Scientist: The target is a bacterial Dabb family protein, with this sequence: MFIHNVYFWLAIGLDNEAIVAFEEGLESLCQSPPVKSGYYGTPADTHRDVVVNNYSYGMVLIFDDKAGQDAYQVGEVHQCFVAQHMSKWERVVVYDIQTQ
The starting binder is an antibody Fv, heavy chain then light: VH: QVQLTESGPGLVAPSQSLSITCTVSGFSLSDYDIHWVRQPPGKGLEWLVVILFFDMKFYNSALKSRLSISKDNSKSQVFLKMNSLQTDDTAMYYCARERRKDYWGQGTTLTVSS VL: DIELTQSPATLSVTPGDSVSLSCRASQSLTNALHWYQQKSHESPRLLIKYASYLESGIPSRFSGSGSGTDFTLSINSVETEDFGMYFCQQTSIAPWTFGGGTKLEIK

Computed backbone of the complex, before any changes:
């Protein structure tokens, strides 16, 4: 499997309507082909020093393989998401996992 | 220090192509998006194109057929090309970095004249 | 594409006057509207982000308000260094767009 992990830090100053639209955008990404399974959320209530919990949203997209991830990256749903929401984030961190 | 510097040909004849380079320092192009904006003399700002840090691109709808953008992360350079130049393409051309803090280059003037 | 209409095109004032500049959008932006100042022979400078948030280093006499389609930049007690062009920009959806500008000039 190929597991695509994305963490967003949103800009200060977004109103509630803009944040709701961002969440709807994440939902659309999670439901988009060729995503096998997708989840998004906010930082869990965990506070050990090793835990990074200062991001705004995390998203996990699971693909059968890297070819699925490559198709997602150039796909229309992803491009529309970026067109609508790229002004909303100040920082993005990506961790891609190839399962053993 | 974050800096952006535009360099271009200055004067170009109609129907030819524009090629402008934005050279950046103080940050990596793999971390930030770069925008191009132009301003005709005595007129307003016109947004042209962006190249995102992960290489996705968005173009001004009216100019899309004539514009292309690329970058070379190892040279810290972004390249703007515009085809089929006309006299109303005469403008100051800026590159800009957004996110966290807004930075603009000083601009480079293009004159399209026969 | 989203059109931004700025009014008035030119505003003539005496230093010390308080002024308001208008930007109207062809569709809702939420609060994704930003204000730029441009003085003669300079690059644009960001003043206000997200309709009302003052950029670091900008004097507090500048303020912004509005949401949706109607936005205002206000300058309380205009100073001589404030004369120049003012542009609004939307970042609600790509392609991004600027308004046509308002020239603030000395009466």
């Amino acid at each position: 499997m190929f597991i695509h992990n994305v963490y967003f830090w949103l800009a200060i100053g977004l109103d509630n309507e803009a944040i709701v639209a961002f969440e709807e955008g994440l939902e659309s990404l999670c439901q988009s082909p060729p995503v096998k399974s997708g989840y998004y959320g906010t930082p869990a209530d965990t506070h050990r020093d090793v835990v990074v919990n200062n991001y705004s949203y995390g998203m996990v997209l699971i693909f059968d393989d890297k070819a699925g991830q490559d198709a997602y990256q150039v796909g229309e749903v992803h491009q529309c998401f970026v067109a609508q929401h790229m002004s909303k984030w100040e920082r993005v961190v990506v961790y891609d996992i190839q399962t053993q | 220090q974050v800096q952006l510097t535009e360099s271009g040909p200055g004067l170009v004849a109609p129907s030819q192509s524009l090629s402008i380079t934005c050279t950046v320092s103080g940050f990596s192009l793999s971390d930030y998006d770069i925008h191009w904006v132009r301003q005709p003399p005595g007129k307003g700002l016109e947004w042209l194109v962006v190249i995102l840090f992960f290489d996705m691109k968005f173009y001004n709808s009216a100019l899309k057929s004539r514009l292309s953008i690329s970058k070379d992360n190892s040279k810290s350079q972004v390249f703007l090309k515009m085809n089929s130049l006309q006299t109303d393409d005469t403008a100051m051309y800026y590159c800009a970095r957004e996110r966290r803090k807004d930075y603009w280059g000083q601009g480079t003037t293009l004159t399209v004249s026969s | 594409d989203i059109e931004l209409t700025q009014s008035p095109a030119t505003l003539s004032v005496t230093p010390g006057d308080s002024v308001s500049l208008s930007c109207r959008a062809s569709q809702s932006l939420t609060n994704a509207l930003h204000w730029y100042q441009q003085k003669s022979h300079e690059s644009p400078r960001l003043l206000i982000k997200y309709a009302s948030y003052l950029e670091s280093g900008i004097p507090s006499r500048f303020s912004g308000s509005g949401s949706g389609t109607d936005f205002t930049l206000s300058i309380n007690s205009v100073e001589t260094e404030d004369f120049g062009m003012y542009f609004c920009q939307q970042t609600s959806i790509a392609p991004w767009t600027f308004g046509g500008g308002t020239k603030l000039e000395i009466k």
Where on the target does it sit?

Colleague: On a helix face running from Gln79 to Ser87, with Trp89, Glu90 and Val92 just beyond it and a loop from Ala11 to Asp15 alongside. The heavy chain covers Val82, Met86 and Val92 with a greasy CDR-H2, and Arg99 in CDR-H3 reaches Trp89 and Glu90. The light chain holds the loop through Asn31 and Tyr50, and the helix through CDR-L3. Residues are numbered straight along each chain. Structures and binding effects alike are computed, not measured: plausible, but only predictions.

Scientist: Take the mutant heavy R99T + light T30I first. How does it compare with the starting design?

Colleague: It is predicted to bind more weakly, so the start remains the current lead. Heavy Arg99 packs on target Trp89 and Glu90, while Thr99 touches only Ser87. In CDR-L1, light Thr30 packs on Glu17, and Ile30 adds Asp15 and Ala18. The likely cost is at 99, where a short, uncharged side chain replaces one whose positive charge suits Glu90.

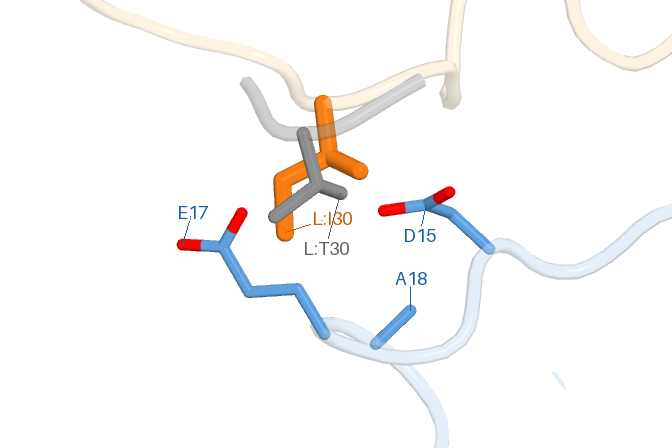
Close-up of light T30I, with the old side chain gray, the new one orange and target residues Asp15, Glu17 and Ala18 blue. Dashes in these pictures mark polar contacts in a single prediction; the text goes by what most predictions agree on, which may be fewer bonds.

Scientist: What if R99T is paired with a CDR-H2 mutation instead, as heavy F58Q + R99T?

Colleague: That mutant ranks far worse, and the lead stays. Phe58 packs on Val82, Ala83 and Met86 of the target helix. The mutant's predicted pose is too uncertain to say what Gln58 or Thr99 touches. A polar Gln is probably a poor stand-in for an aromatic ring on that nonpolar patch, though the two mutations can't be separated.

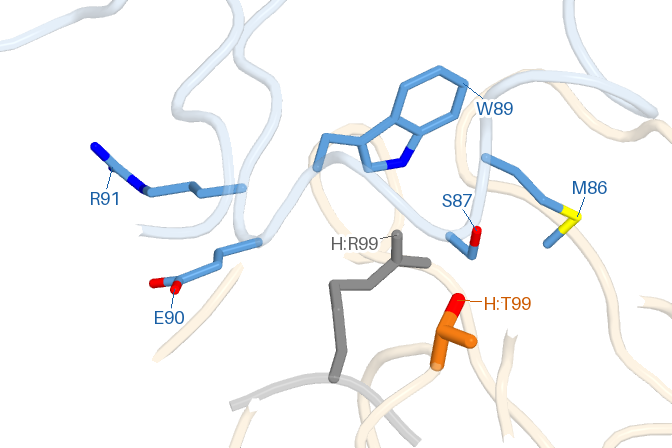
Close-up of heavy R99T, with target residues Met86, Ser87, Trp89, Glu90 and Arg91.

Scientist: And heavy R99T with two CDR-L3 mutations, light T91V + I93T?

Colleague: Expected to hurt; the lead is unchanged. Thr99 finds no lasting contact on the target. Light Val91 keeps the backbone hydrogen bond to Ser87 that Thr91 makes, and also packs on that residue. Ile93 packs on Gln84, whereas Thr93 hydrogen-bonds to the backbone of Ala83. The light chain therefore keeps its hold, and the lost Arg99 contacts are the likelier weakness.

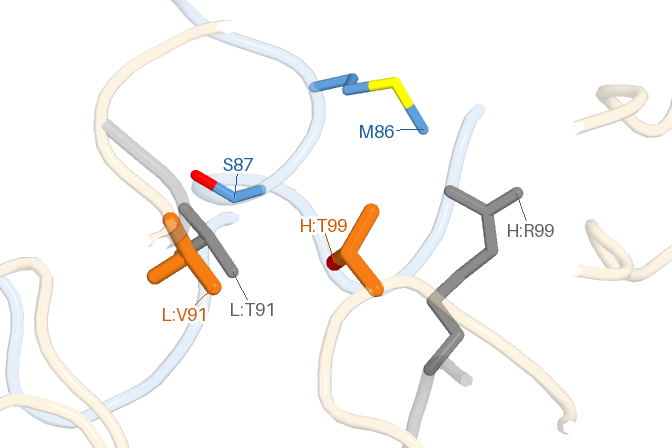
Close-up of heavy R99T and light T91V, the old binder laid onto the new pose, with target residues Met86 and Ser87.

Scientist: Next, heavy M56I + R99V.

Colleague: Far worse, by prediction, and not carried forward. Met56, in CDR-H2, lies against target Gln79 and Val82, and Arg99 against Trp89 and Glu90. No trustworthy contacts can be read for either replacement. Val99 has no charge to offer Glu90, which may matter more than the swap of one nonpolar side chain for another at 56, but that is a guess.

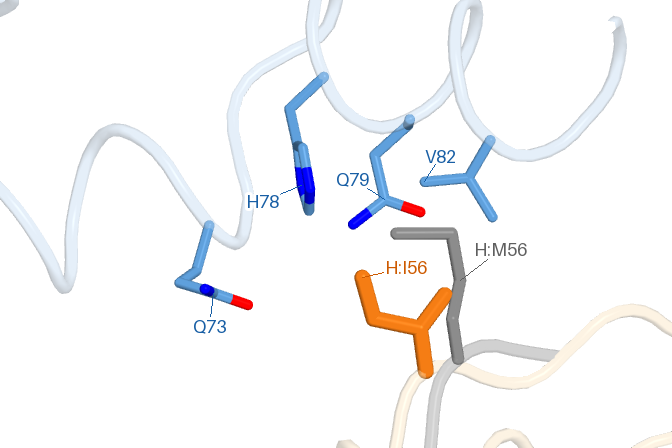
Close-up of heavy M56I, with target residues Gln73, His78, Gln79 and Val82.

Scientist: Now one that leaves Arg99 alone: heavy F54L + light N31S + Y53H.

Colleague: This mutant is also predicted to bind far more weakly, so the lead holds. Heavy Phe54 packs on Val82. Light Asn31 hydrogen-bonds through its side chain to the backbone of Gly13 and packs on Asp15, while Tyr53, in CDR-L2, rests on Gly13. The new pose is not reliable enough to show what replaces them. Ser31 is shorter than Asn and may not reach the loop as well; which mutation does the damage is unknown.

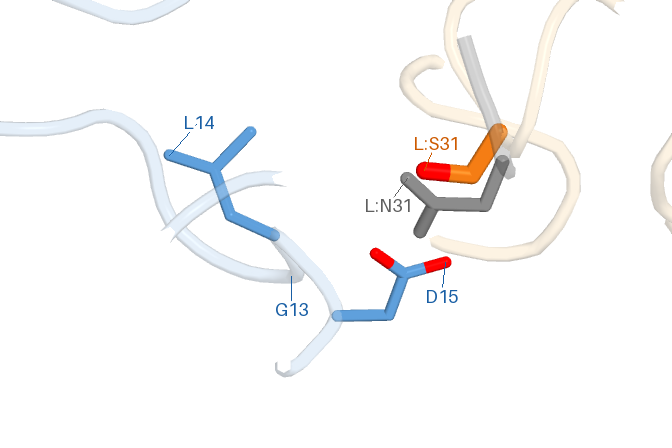
Close-up of light N31S, with target residues Gly13, Leu14 and Asp15.

Scientist: Suppose light Asn31 becomes a long, charged residue: light N31K + S92L + A94S?

Colleague: It ranks far worse and is dropped. Lys31 might look like a match for the negative Asp15, but the model settles on no dependable pose, so no such pairing can be claimed. In CDR-L3, Ser92 only grazes Gln84, while Ala94 packs on Ala83 and shares a backbone-to-backbone hydrogen bond with it. The contacts don't say which of the three is to blame.

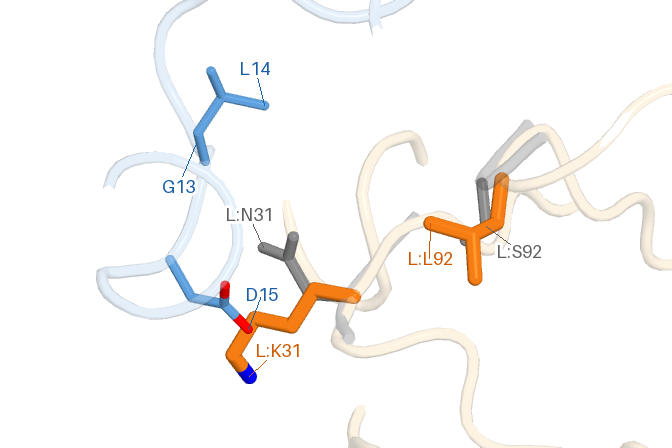
Close-up of light N31K and S92L, the mutant laid onto the earlier design's pose, with target residues Gly13, Leu14 and Asp15.

Scientist: What about a larger residue at 94, in heavy R99T + light A94M?

Colleague: This one ranks about level with the current lead, which stays in place. Thr99 is left with only a faint touch on Glu90. Light Met94 keeps Ala94's backbone hydrogen bond and packing at Ala83, and reaches Met86 as well. Heavy Met56 also gains packing on His78. Perhaps the added nonpolar contact on Met86 offsets what is lost at 99.

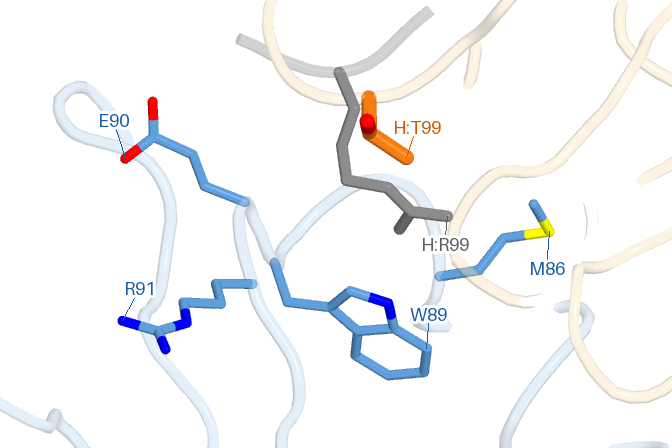
Close-up of heavy R99T, with target residues Met86, Trp89, Glu90 and Arg91.

Scientist: Back to the loop, with light N31Y + Y50E.

Colleague: A large predicted loss, so nothing changes in the lead. Tyr50, in CDR-L2, packs on Ala11, Gly13 and Leu14, and its side chain hydrogen-bonds to the backbone of Ser87. Asn31 holds Gly13 and Asp15. Neither replacement has a readable contact. A negative Glu is probably a poor fit where Tyr had a ring against nonpolar residues, but N31Y may share the blame.

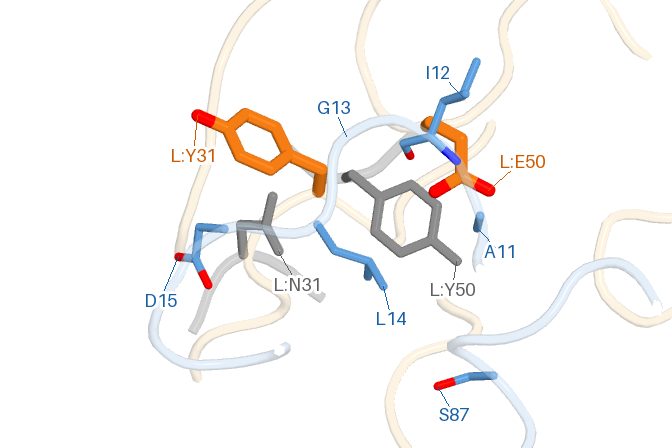
Close-up of light Y50E and N31Y, with target residues Ala11, Ile12, Gly13, Leu14, Asp15 and Ser87.

Scientist: And heavy L52Q + light I93L?

Colleague: Far worse in the ranking, and the lead stands. Heavy Leu52, in CDR-H2, packs on Met86, and light Ile93 on Gln84; the mutant's pose is too doubtful to compare. Ile to Leu is a mild change, so the polar Gln facing Met86 is the more obvious suspect, without being proven.

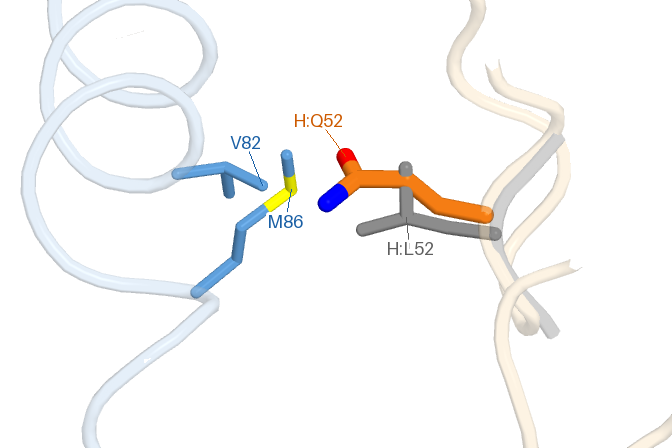
Close-up of heavy L52Q, the mutant laid onto the earlier design's pose, with target residues Val82 and Met86.

Scientist: Try the first pair again with Gly in place of Thr: heavy R99G + light T30I.

Colleague: It is predicted to bind far more weakly than the lead, a bigger drop than R99T + T30I shows. With Ile30 common to both, the comparison isolates Thr against Gly at 99, and Gly comes out behind. No contacts can be trusted here, but Gly has no side chain to offer Trp89 or Glu90.

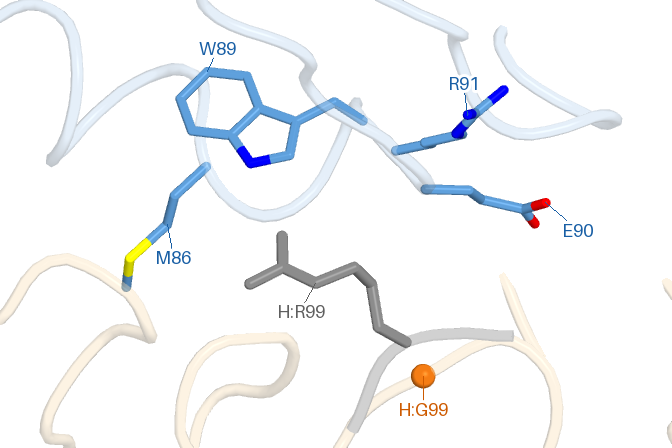
Close-up of heavy R99G, the mutant laid onto the earlier design's pose, with target residues Met86, Trp89, Glu90 and Arg91.

Scientist: Then that same first pair plus one more: heavy R99T + light T30I + T91V?

Colleague: Expected to hurt badly; the lead is kept. The first pair alone is only moderately worse, so adding T91V makes this combination weaker still. Yet Val91 keeps its contacts with Ser87 in the R99T + T91V + I93T mutant. With no firm pose here, the contacts leave the extra loss unexplained.

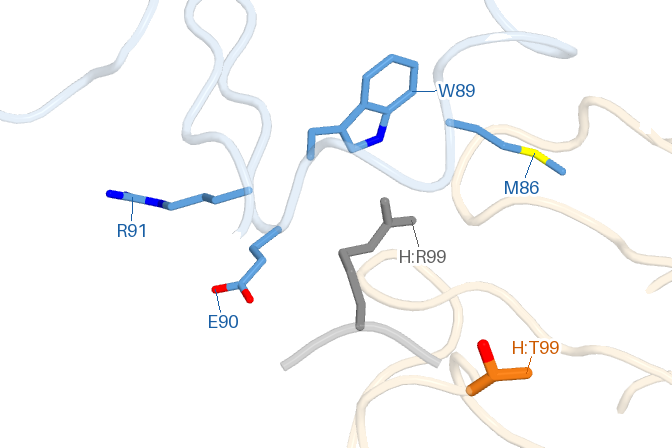
Close-up of heavy R99T, the mutant laid onto the earlier design's pose, with target residues Met86, Trp89, Glu90 and Arg91.

Scientist: How does T91V do beside a CDR-H2 mutation, in heavy F53W + light T91V?

Colleague: It ranks better, and both mutations pass into the current lead. Heavy Phe53 packs on Val92, and Trp53 does the same with a larger aromatic surface. Light Val91 retains the backbone hydrogen bond to Ser87 and adds packing there. More nonpolar surface at both spots is a reasonable explanation, but the gain belongs to the pair.

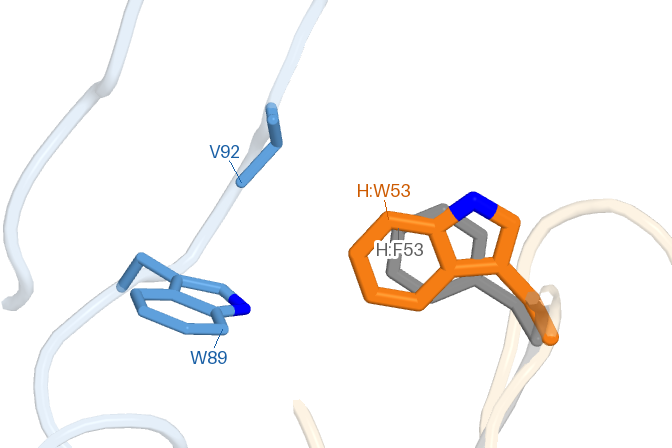
Close-up of heavy F53W, with target residues Trp89 and Val92.

Scientist: On that new lead, heavy R99Y + light Y50H?

Colleague: Predicted to bind more weakly, so it is not kept. In the lead, Arg99's side chain hydrogen-bonds to the backbone of Met86 and Trp89 and packs on Glu90. Tyr99 packs on Trp89 and Glu90 but shows no such bonds. Light His50 merely skims the loop and Ser87, where Tyr50 packs firmly. Trp53 also loses Val92, while Phe54 gains His78. His is smaller and more polar than Tyr, which may explain the looser hold on the loop.

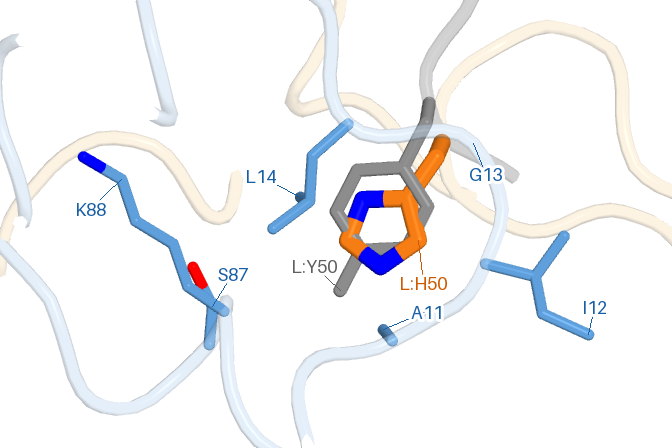
Close-up of light Y50H, with target residues Ala11, Ile12, Gly13, Leu14, Ser87 and Lys88.

Scientist: Heavy L52D + R99G?

Colleague: That ranks far worse, leaving the lead alone. Leu52 packs on Met86, and Arg99 has the bonds just described. The predicted pose is again too shaky to show what Asp52 does. A charged Asp is likely unwelcome against nonpolar Met86, and Gly99 gives up the whole Arg side chain.

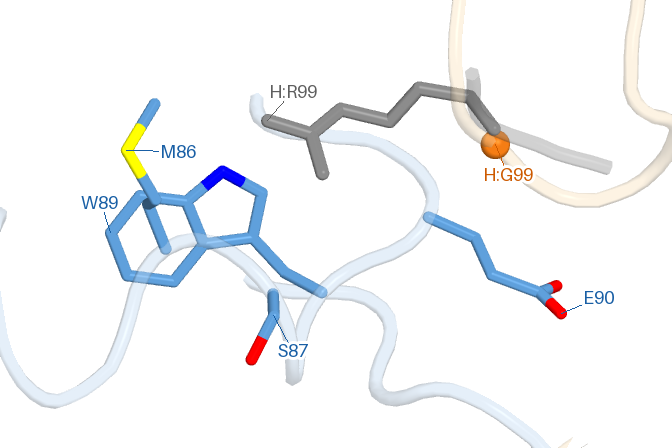
Close-up of heavy R99G, with target residues Met86, Ser87, Trp89 and Glu90.

Scientist: Now light Y53T + A94M.

Colleague: The mutant is predicted to bind more tightly and becomes the current lead. Tyr53 packs on Ile12 and Gly13, while Thr53 only brushes them. Met94 keeps the backbone hydrogen bond and packing at Ala83 and extends to Met86, although Ile93 loses its packing on Ala83. Met94's long nonpolar side chain suits Met86, so it is the likelier source of the gain, but the two mutations come together.

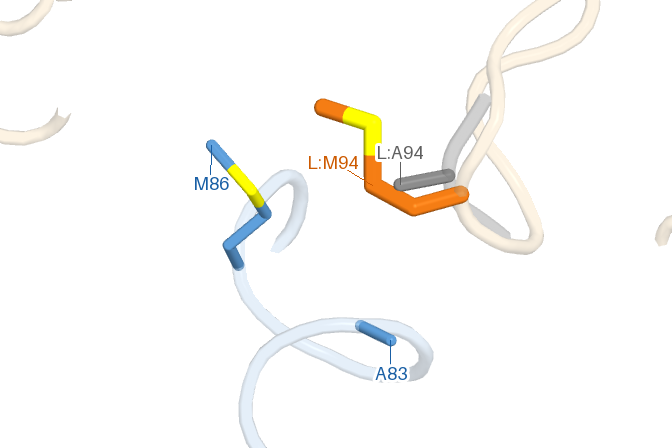
Close-up of light A94M, with target residues Ala83 and Met86.

Scientist: Heavy F58V + light K49R + I93S?

Colleague: Much weaker binding is predicted, and none of the three is kept. Phe58 packs on Gln79, Val82, Ala83 and Met86; Val58 holds none of them steadily. Ser93 likewise loses Gln84. Arg49, a framework residue, forms a salt bridge with Glu90, but that evidently isn't enough. Val is nonpolar like Phe, so the missing size and ring probably count at 58.

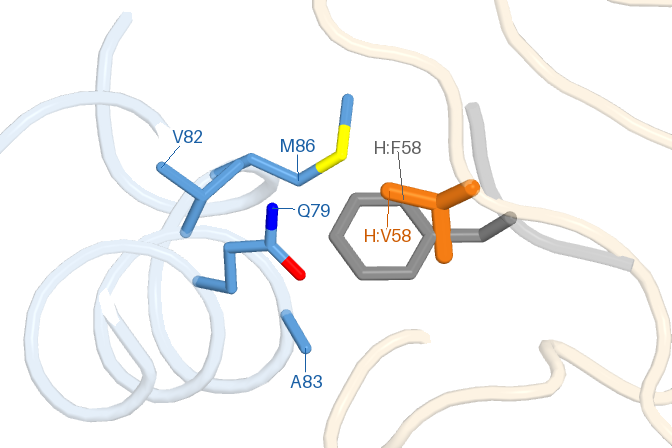
Close-up of heavy F58V, with target residues Gln79, Val82, Ala83 and Met86.

Scientist: What about heavy E98M + light T30I + A32L?

Colleague: It ranks better, and all three mutations join the current lead. Light Ile30 keeps Thr30's packing on Glu17 and Ala18 and adds Asp15. Leu32, also in CDR-L1, packs on Lys88, where Ala32 touches nothing. Heavy residue 98 has no steady target contact as Glu or as Met, so its part is unclear. Arg99 gains packing on Trp89, while Asn31 loses a backbone hydrogen bond to Asp15. Larger nonpolar side chains in CDR-L1 plausibly help.

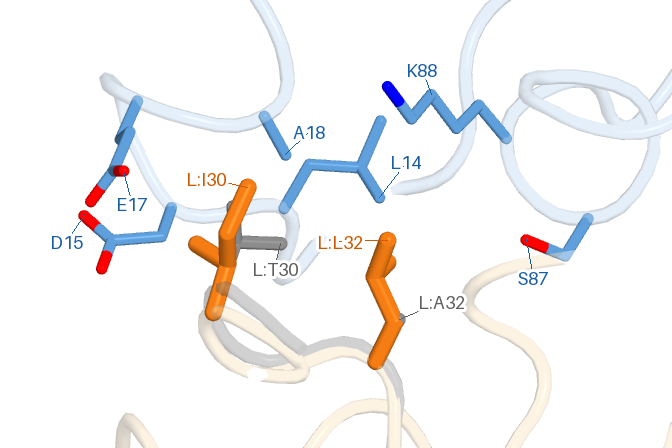
Close-up of light T30I and A32L, with target residues Leu14, Asp15, Glu17, Ala18, Ser87 and Lys88.

Scientist: And heavy D33Y + light I93P on top of that?

Colleague: This mutant ranks worse, so the lead stays as it is. In CDR-H1, Tyr33 packs on Met86, which Asp33 only grazes. Pro93, however, hardly meets Ala83 or Gln84, where Ile93 packs on Gln84. Phe54 also loses Val82, and Lys49 its salt bridge with Glu90. Those losses may outweigh the contact gained by Tyr33.

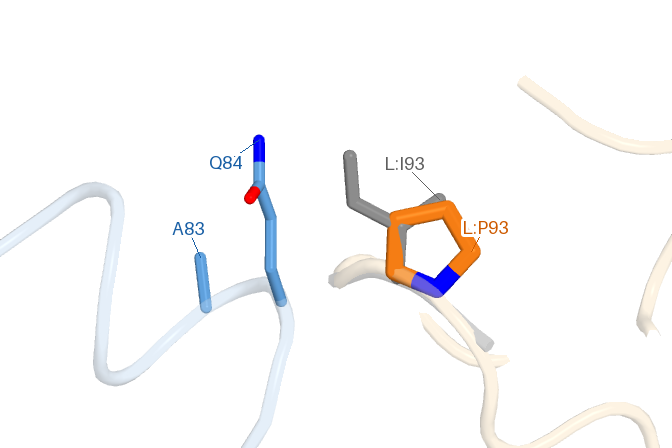
Close-up of light I93P, with target residues Ala83 and Gln84.

Scientist: Which design comes out best overall?

Colleague: The one carrying heavy F53W + E98M and light T30I + A32L + Y53T + T91V + A94M. It is predicted to bind far more tightly than the start, and its modelled interface is confident. Its sequence, heavy then light: VH: QVQLTESGPGLVAPSQSLSITCTVSGFSLSDYDIHWVRQPPGKGLEWLVVILWFDMKFYNSALKSRLSISKDNSKSQVFLKMNSLQTDDTAMYYCARMRRKDYWGQGTTLTVSS VL: DIELTQSPATLSVTPGDSVSLSCRASQSLINLLHWYQQKSHESPRLLIKYASTLESGIPSRFSGSGSGTDFTLSINSVETEDFGMYFCQQVSIMPWTFGGGTKLEIK

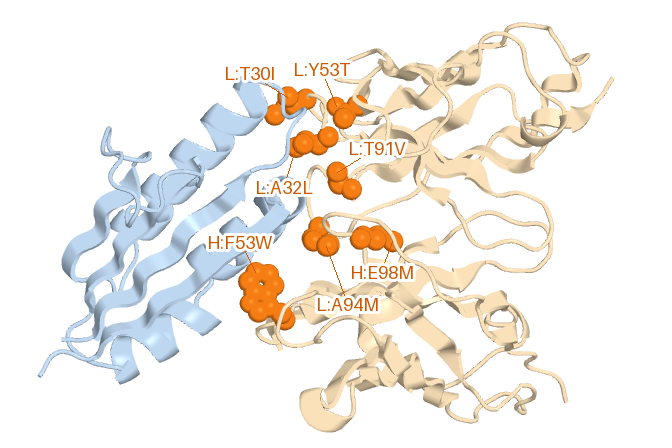
The whole final complex, target pale blue and binder pale orange, with the side chains that differ from the start as orange spheres.

Scientist: So what does this target want from a binder?

Colleague: The predictions favor a broad nonpolar heavy-chain surface on the helix: Leu52, Phe54, Met56 and Phe58 over His78, Gln79, Val82, Ala83 and Met86, with an aromatic residue at 53 near Trp89 and Val92. Polar or charged residues at 52, and Gln or Val at 58, appear only in much weaker mutants.

They also favor Arg at heavy 99, for Glu90 and the backbone of Met86 and Trp89. No mutant replacing it beats its lead, though one with Thr99 and light Met94 draws level. Gly is the one to avoid most clearly.

On the light chain, keep Asn31 and Tyr50 for the loop; every mutant that changes either ranks worse. Nonpolar residues at 30 and 32 look useful near Ala18 and Lys88, but Ile30 doesn't rescue a mutant that lacks Arg99. In CDR-L3, Ile93 is best left alone, and a long nonpolar side chain at 94 seems to suit Met86. Val91 is less certain, since it appears in both stronger and weaker mutants.

Most of these mutations were tried in company, so the lessons about single positions remain inferences, and the binding itself remains a prediction.